# Side-chain changes in a minibinder for a KTSC domain protein

The starting design is a 74-residue minibinder that meets its target mainly through its second helix and the following loop, with some help from its third helix. The target is a KTSC domain-containing protein from Flavobacteriaceae, possibly just one domain of it.

Target sequence: MKKIISLLAFFTIISCGNKCDEIPNSFNSYDQAKEVVLSSNFKLTDKADVSGSSWITSAKYFSCDGLSGFFIVETGNRTYIHQNMPYEVWENFKNADSKGSFYSRNIRGNYQLKLNH

Starting binder sequence: QPLSEEEIEALINEGIEALRAKFGEDIPNEAKLREEMRDFLYYIQAGQAQQQEEGDAYSNPEEEFRAFVRRLRQ

Here is the predicted structure of the unmutated complex.
């Protein structure tokens, strides 16, 4: 029975990642956090248009409540994750004339991922 | 080791000169390009803790910046 259901889910659901109430508040590593966030089912997911940036290749936001969330930024060689970033900061980043400058001034060094001890 | 502001400015100047050597003296919107170079250097330094914790000693920031400048030639 479950095997047949899994075949049907093959066409409608790619991954049975964590739902919002299953997403951890802290993580064992930055790589685990990225894997968990990228595979989870958030209520709000969004991405920025980075076509005007010479070095940002991807910038995405993941939120359960639309008030705060995870932010993942990439440069091809590096991927950084931030946690508890306010939605307002995300909206301002998306609308910034220079997303790289906005990151450096407003996000860098803030909204740090919480690691387990 | 984080780059000092002096080292950052020196790398930016080196990058601009490398682009001039390849494309001539006339770099359009050089001020914007310098700002982007500075922001990239800040970015690759901001994640040193994230990179090092995950065991990534892939390249030093200077080499990564120079690779970025080479890609701008494309």
């Amino acid at each position: 029975m479950k095997k047949i259901i899994s075949l049907l889910a093959f066409f409608t659901i790619i991954s049975c990642g964590n739902k919002c109430d299953e997403i951890p508040n802290s993580f064992n590593s930055y790589d685990q956090a990225k894997e968990v966030v990228l595979s989870s089912n958030f209520k709000l997911t969004d991405k920025a248009d980075v076509s005007g940036s010479s070095w940002i290749t991807s910038a995405k936001y993941f939120s359960c409540d639309g008030l705060s969330g995870f932010f993942i930024v990439e440069t091809g060689n590096r991927t950084y994750i931030h946690q508890n970033m306010p939605y307002e900061v995300w909206e301002n980043f998306k609308n910034a004339d220079s997303k790289g400058s906005f990151y450096s001034r407003n996000i860098r060094g803030n909204y740090q991922l919480k690691l387990n001890h | 080791q984080p780059l000092s502001e002096e080292e950052i400015e020196a790398l930016i100047n080196e990058g601009i000169e490398a682009l001039r050597a390849k494309f001539g003296e006339d770099i359009p919107n050089e001020a914007k390009l310098r700002e982007e170079m500075r922001d990239f250097l800040y970015y690759i330094q901001a994640g040193q803790a994230q990179q090092q914790e995950e065991g990534d000693a892939y390249s030093n920031p200077e080499e990564e910046f120079r690779a970025f400048v080479r890609r701008l030639r494309q």

The binder's Tyr43 lies among the target's Trp55, Val73, Thr75, Arg78, Tyr80 and Tyr103, while the binder's loop reaches toward the target's Tyr30. All structures and binding effects described here are computed, and none has been measured.

Each design alters the current lead, initially the starting design, and is compared with it. The changed residues always belong to the binder.

## Phe68 to Leu

With Leu replacing Phe68, the design is predicted to bind more weakly. In the third helix, Phe68 rests against the target's Ser54 and Trp55, whereas the Leu design cannot be placed reliably on the target. Leu is hydrophobic too, so the size or flat face of the ring may be what counts. The change is dropped.

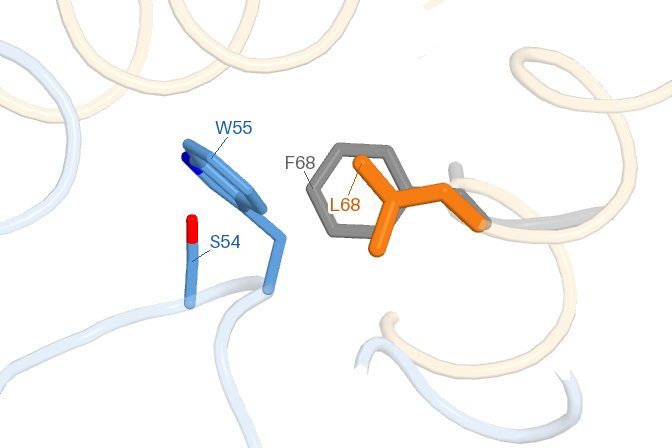
Phe68 to Leu beside the target's Ser54 and Trp55, with the old side chain gray, the new one orange and target residues blue. Here and below, any dashes link polar atoms that lie close in one sampled model; a bond that most other predictions lack is treated as absent in the text.

## Glu35 to Ser and Gly47 to Ile

This pair is predicted to be tolerated, with little change in binding. In the second helix, Ser35 loses Glu's hydrogen bond to the target's Ser101. In the loop, Ile47 trades Gly's backbone hydrogen bond to the target's Tyr80 for packing against Arg78 and Tyr80. The binder's Tyr43 and Gln50 also lose contacts, so gains and losses may cancel. The current lead stays.

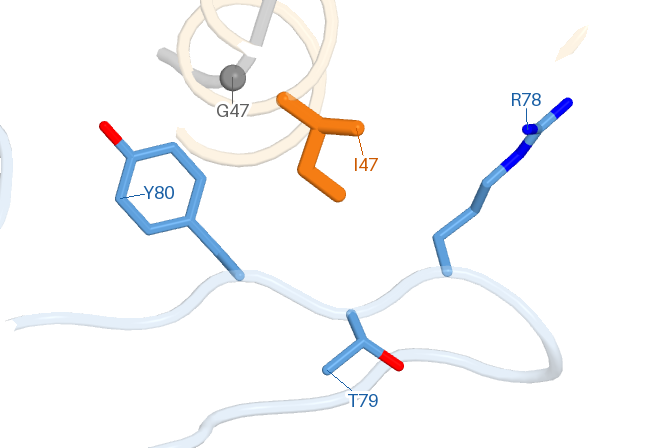
Gly47 to Ile, with the target's Arg78, Thr79 and Tyr80.

## Glu54 to Ala and Pro61 to Tyr

Computed binding goes down with these two changes, and neither is kept. Glu54, in the loop, packs against the target's Tyr30 and Asp31 and hydrogen-bonds to their backbone, despite sharing Asp31's negative charge. Pro61, in the third helix, has no lasting target contact. The new design's position is uncertain, and either lost hydrogen bonds or an altered helix could be responsible.

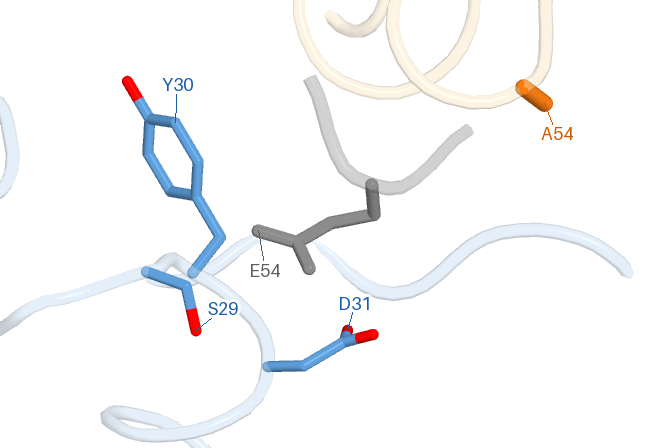
Glu54 to Ala, laid onto the earlier design's pose, with the target's Ser29, Tyr30 and Asp31.

## Gln48 to Lys

Changing Gln48 to Lys is predicted to diminish binding. This loop residue only grazes the target's Arg78 and Tyr80, and with Lys no dependable arrangement emerges. A positive charge near that arginine may be unwelcome, though such slight contacts explain little. Gln48 stays.

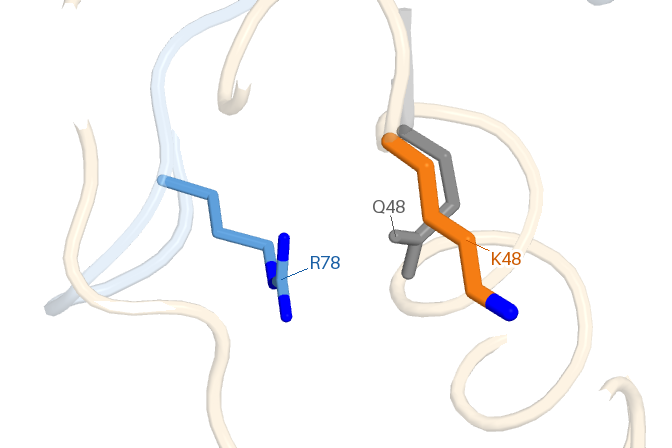
Gln48 to Lys near the target's Arg78.

## Ile44 to Val and Glu54 to Asn

The modelled interaction gets much weaker, so this pair is set aside. Ile44, ending the second helix, packs on the target's Arg78, and its backbone hydrogen-bonds to Arg78 and Tyr80. Both replacements are shorter, and Asn might not reach the target's Tyr30 and Asp31 as Glu54 does. The docking is unreliable, and the two effects cannot be separated.

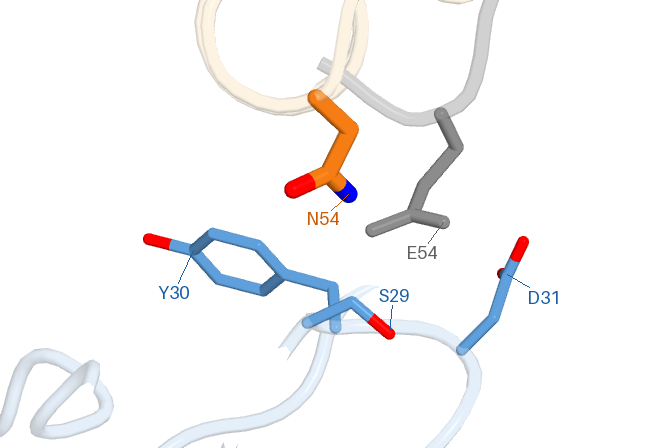
Glu54 to Asn, with the target's Ser29, Tyr30 and Asp31.

## Glu36 to Leu

Leu in place of Glu36 is predicted to be very damaging and is discarded. From the second helix, Glu36 hydrogen-bonds to the target's Ser54 and, through its own backbone, to Trp55. The Leu design finds no convincing placement. Leu's side chain cannot form hydrogen bonds, which suggests that this spot needs a polar partner.

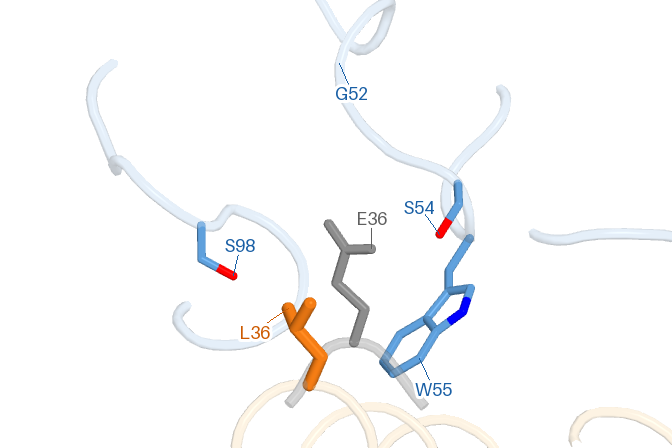
Glu36 to Leu among the target's Gly52, Ser54, Trp55 and Ser98.

## Glu64 to Tyr and Phe68 to His

Together, these third-helix changes are predicted to bind far more weakly, and the current lead stands. Tyr removes the charge that lets Glu64 form a salt bridge with the target's Arg78. His offers a smaller, more polar ring where Phe68 meets the target's Ser54 and Trp55. Either could matter, but the resulting pose is too doubtful to interpret.

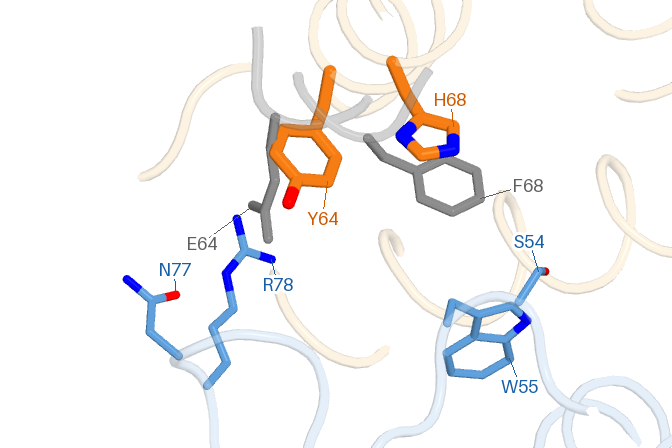
Glu64 to Tyr and Phe68 to His, with the target's Ser54, Trp55, Asn77 and Arg78.

## Tyr43 to Lys and Ala46 to Asn

Computed binding falls sharply, and both changes are dropped. Besides packing widely, Tyr43 hydrogen-bonds to the backbone of the target's Val73 and Arg78. Ala46, in the loop, touches the target's Arg108. No trustworthy complex emerges. Lys removes a ring and brings positive charge near two target arginines, a plausible cost, but Asn may also contribute.

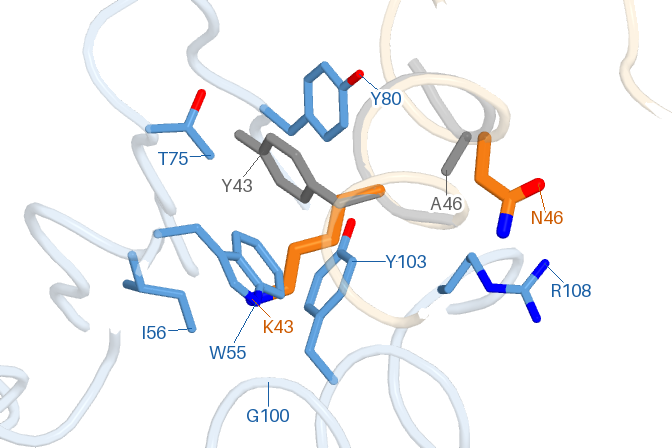
Tyr43 to Lys and Ala46 to Asn, laid onto the earlier design's pose, with target residues including Trp55, Tyr80, Tyr103 and Arg108.

## Ala46 to Ser and Phe68 to Ile

This combination is predicted to diminish binding greatly and is not kept. Ser adds polarity where Ala46 meets the target's Arg108, and Ile removes the ring beside the target's Trp55. The placement is again unreliable. The result fits a preference for Phe at position 68, although only the earlier Leu design tests that position alone.

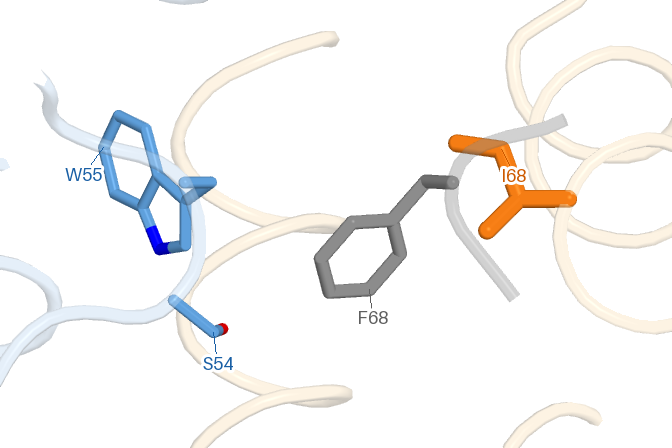
Phe68 to Ile beside the target's Ser54 and Trp55.

## Tyr42 to Leu and Tyr43 to Glu

Computed binding stays about level with these second-helix changes. Leu42 gives up Tyr's packing on the target's Arg108. Glu43 forms a salt bridge with that arginine, hydrogen-bonds to the target's Ser104 and packs against Trp55 and Tyr103. The binder shifts, and its Asp39 loses hydrogen bonds to the target's Ser101 and Ser104. The new charge pair may offset these losses, but the current lead is unchanged.

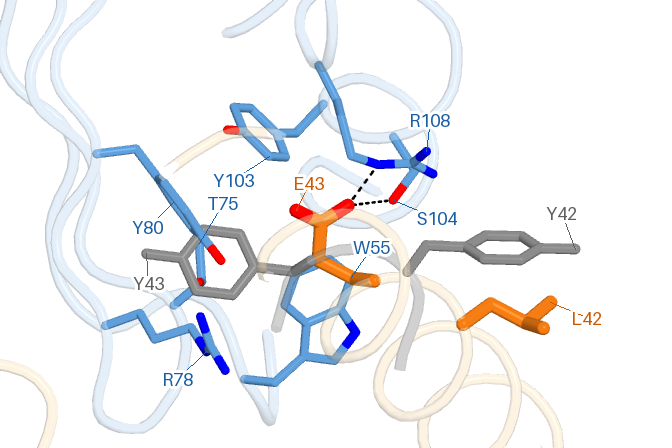
Tyr43 to Glu and Tyr42 to Leu, with target residues including Trp55, Tyr103, Ser104 and Arg108.

## Gln50 to Phe

With Phe replacing Gln50, the design is predicted to bind much more tightly and becomes the current lead. In the loop, Gln50 packs on the target's Tyr30 and Tyr80 and hydrogen-bonds to the backbone of Ile81. Phe lies instead against the target's Arg108 and Gly109. An aromatic face can pair well with arginine and the exposed backbone at glycine, which may explain the gain.

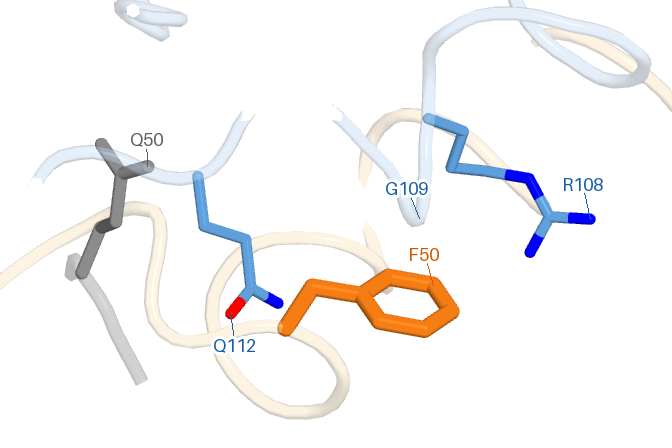
Gln50 to Phe, with the old binder laid onto the new pose, near the target's Arg108, Gly109 and Gln112.

## Glu53 to Lys and Glu64 to Ile

These changes are predicted to be highly damaging and are discarded. In the current lead, Glu53 in the loop and Glu64 in the third helix both form salt bridges with the target's Arg78. One charge is now reversed and the other removed, leaving the docking uncertain. Losing negative charge around this arginine is a likely cause.

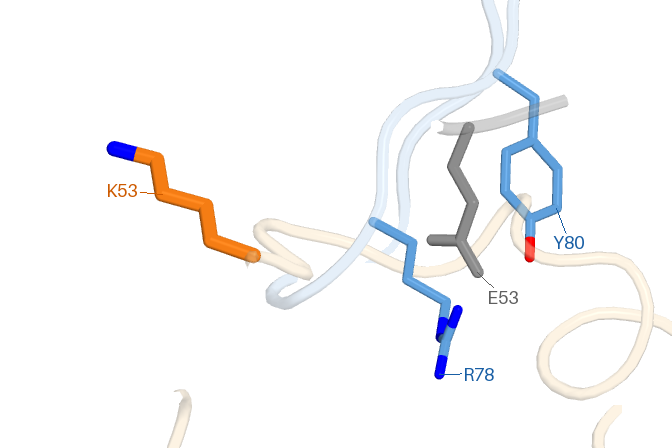
Glu53 to Lys, laid onto the earlier design's pose, with the target's Arg78 and Tyr80.

## Asp39 to Gly and Ala49 to Gln

The modelled interaction gets stronger, and both changes enter the current lead. In the second helix, Asp39 packs against the target's Trp55, Gly100 and Ser101 and hydrogen-bonds to Ser101 and Ser104. Gly offers just a backbone hydrogen bond to Ser104. Loop position 49 has no steady target contact before or after.

The binder shifts: its Lys32 reaches the target's Gly52 and Asp97, while its Tyr43 leaves the target's Val73. Removing a side chain may let the helix settle differently, though neither change is tested alone.

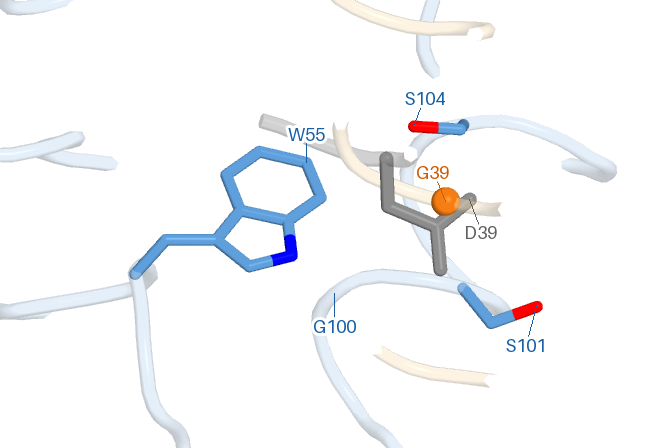
Asp39 to Gly, with the target's Trp55, Gly100, Ser101 and Ser104.

## Tyr43 to Phe

Changing Tyr43 to Phe is predicted to diminish binding sharply. In the shifted pose, Tyr43 hydrogen-bonds to the target's Thr75 and Tyr80. Phe still packs against the target's Trp55, Tyr80 and Arg108, and adds Tyr103, but loses those bonds and a backbone bond to Arg108. Only a hydroxyl has been removed, so its hydrogen bonds appear important in this pose. Tyr43 stays.

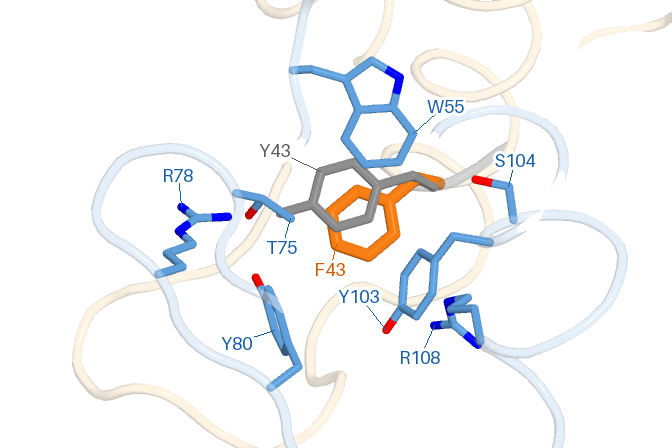
Tyr43 to Phe among target residues including Trp55, Thr75, Tyr80 and Arg108.

## Tyr42 to Trp and Leu72 to Thr

This design is predicted to bind much more weakly and is set aside. Tyr42 now lies against the target's Arg105, and Trp keeps that contact while adding Ser104. In the third helix, Thr72 loses Leu's faint contact with the target's Ser54. These small differences do not explain so large a drop.

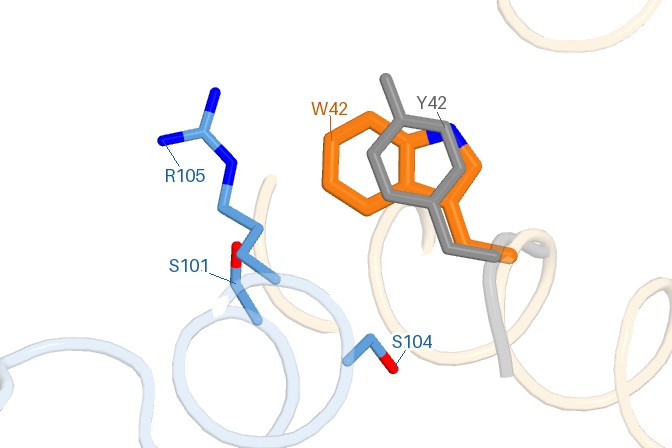
Tyr42 to Trp, with the target's Ser101, Ser104 and Arg105.

## Glu5 to Ala and Phe50 to Glu

Computed binding goes down steeply, so neither change is kept. Position 5, in the first helix, has no steady target contact either way. Glu50 retains Phe's packing on the target's Gly109 and adds hydrogen bonds to Gly109 and Tyr30. The binder's Gln51 also takes over contacts from Gln52. Extra hydrogen bonds may not make up for the lost ring and rearranged loop, though an effect of Ala5 remains possible.

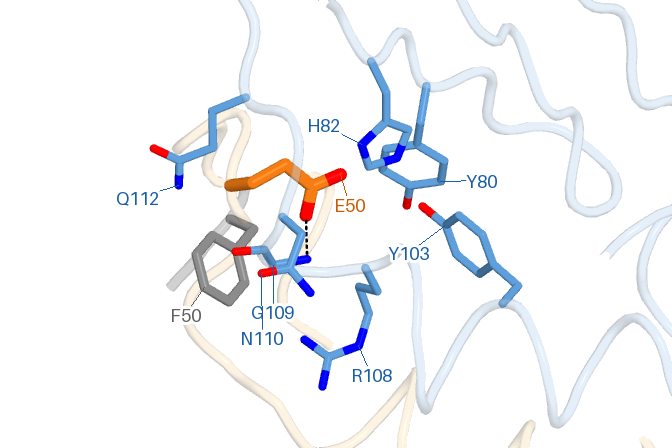
Phe50 to Glu among target residues including Tyr80, Arg108 and Gly109.

## Ile44 to Val and Asp56 to Pro

This pair is predicted to boost binding and becomes the current lead. Position 44 now has no steady target contact as Ile or Val. In the loop, Asp56 packs on and hydrogen-bonds to the target's Tyr80, whereas Pro's backbone bonds to Arg78. The binder's Gly55 loses its own bond to that arginine, and its Glu53 loses a salt bridge with the target's Lys34.

Pro may usefully stiffen the loop, but its share of the gain is unknown. Val44 also appeared in a much poorer design, so the surrounding sequence matters when judging a change.

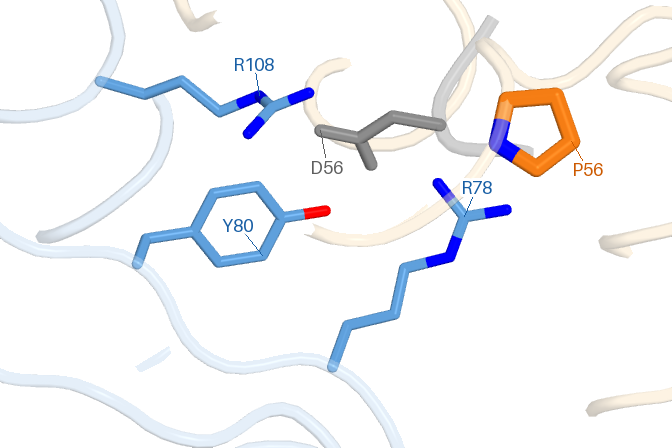
Asp56 to Pro, with the target's Arg78, Tyr80 and Arg108.

## Tyr43 to Thr and Phe50 to Glu

The modelled interaction becomes far weaker, and the current lead stays. Thr43 packs against the target's Trp55, Tyr80 and Tyr103 but makes none of Tyr's hydrogen bonds, probably because its hydroxyl cannot reach as far. Glu50 loses Phe's glancing contact with the target's Arg108, and the binder's Gly39 loses its bond to the target's Ser104. Either change could contribute.

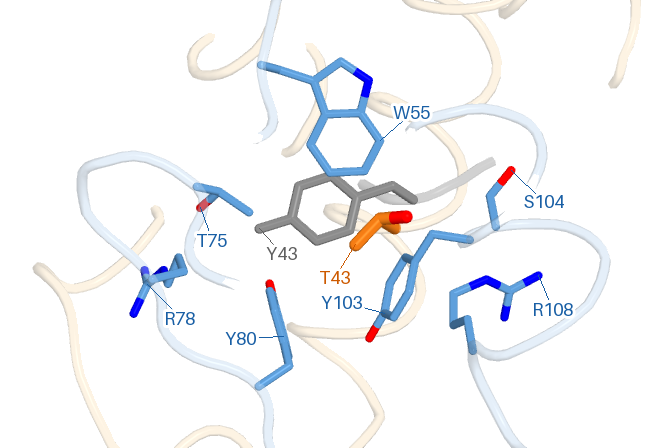
Tyr43 to Thr among target residues including Trp55, Thr75, Tyr80 and Tyr103.

## What this target wants from a binder

The best design carries Asp39 to Gly, Ile44 to Val, Ala49 to Gln, Gln50 to Phe and Asp56 to Pro. It is predicted to bind much more tightly than the starting design, with a confidently modelled interface.

Final binder sequence: QPLSEEEIEALINEGIEALRAKFGEDIPNEAKLREEMRGFLYYVQAGQQFQQEEGPAYSNPEEEFRAFVRRLRQ

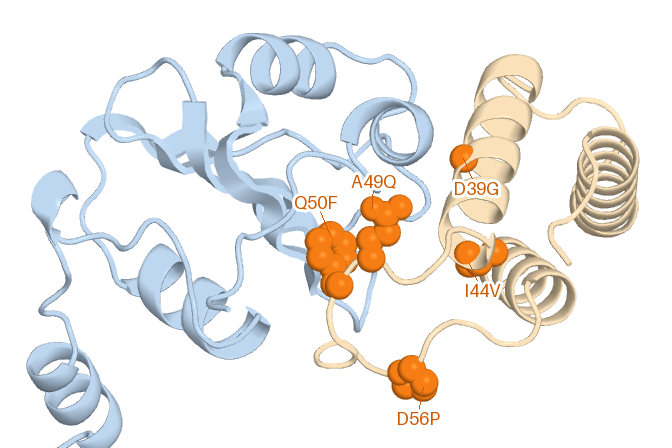
The whole final complex, with the target pale blue, the binder pale orange and side chains that differ from the start as orange spheres.

The predictions favor aromatic residues around the target's Trp55, where the binder's Phe40, Tyr43 and Phe68 all pack. In the final pose, position 43 appears to need both Tyr's reach and its hydroxyl, which bonds to the target's Thr75 and Tyr80. Glu there is tolerated in an earlier, different arrangement alongside Leu42.

Along the second helix, the predictions favor a polar Glu36 facing the target's Ser54 and Ser98, and Gly39, tested only with Gln49, against the target's Ser104. The binder's Glu35 and Tyr42 meet the target's Arg105.

In the loop, the predictions favor Phe50, although it only brushes the target's Arg108 by the end, and Pro56, tested only with Val44. The binder's Pro56 and Tyr58 engage the target's Arg78, while its Glu54 pairs with the target's Lys34.

The predictions argue against Leu at position 36, smaller substitutes for Phe68, trading Phe50 for Glu, and new positive charge near the target's Arg78. Several of these warnings rest on paired changes or uncertain poses, and whether any design really binds is unknown.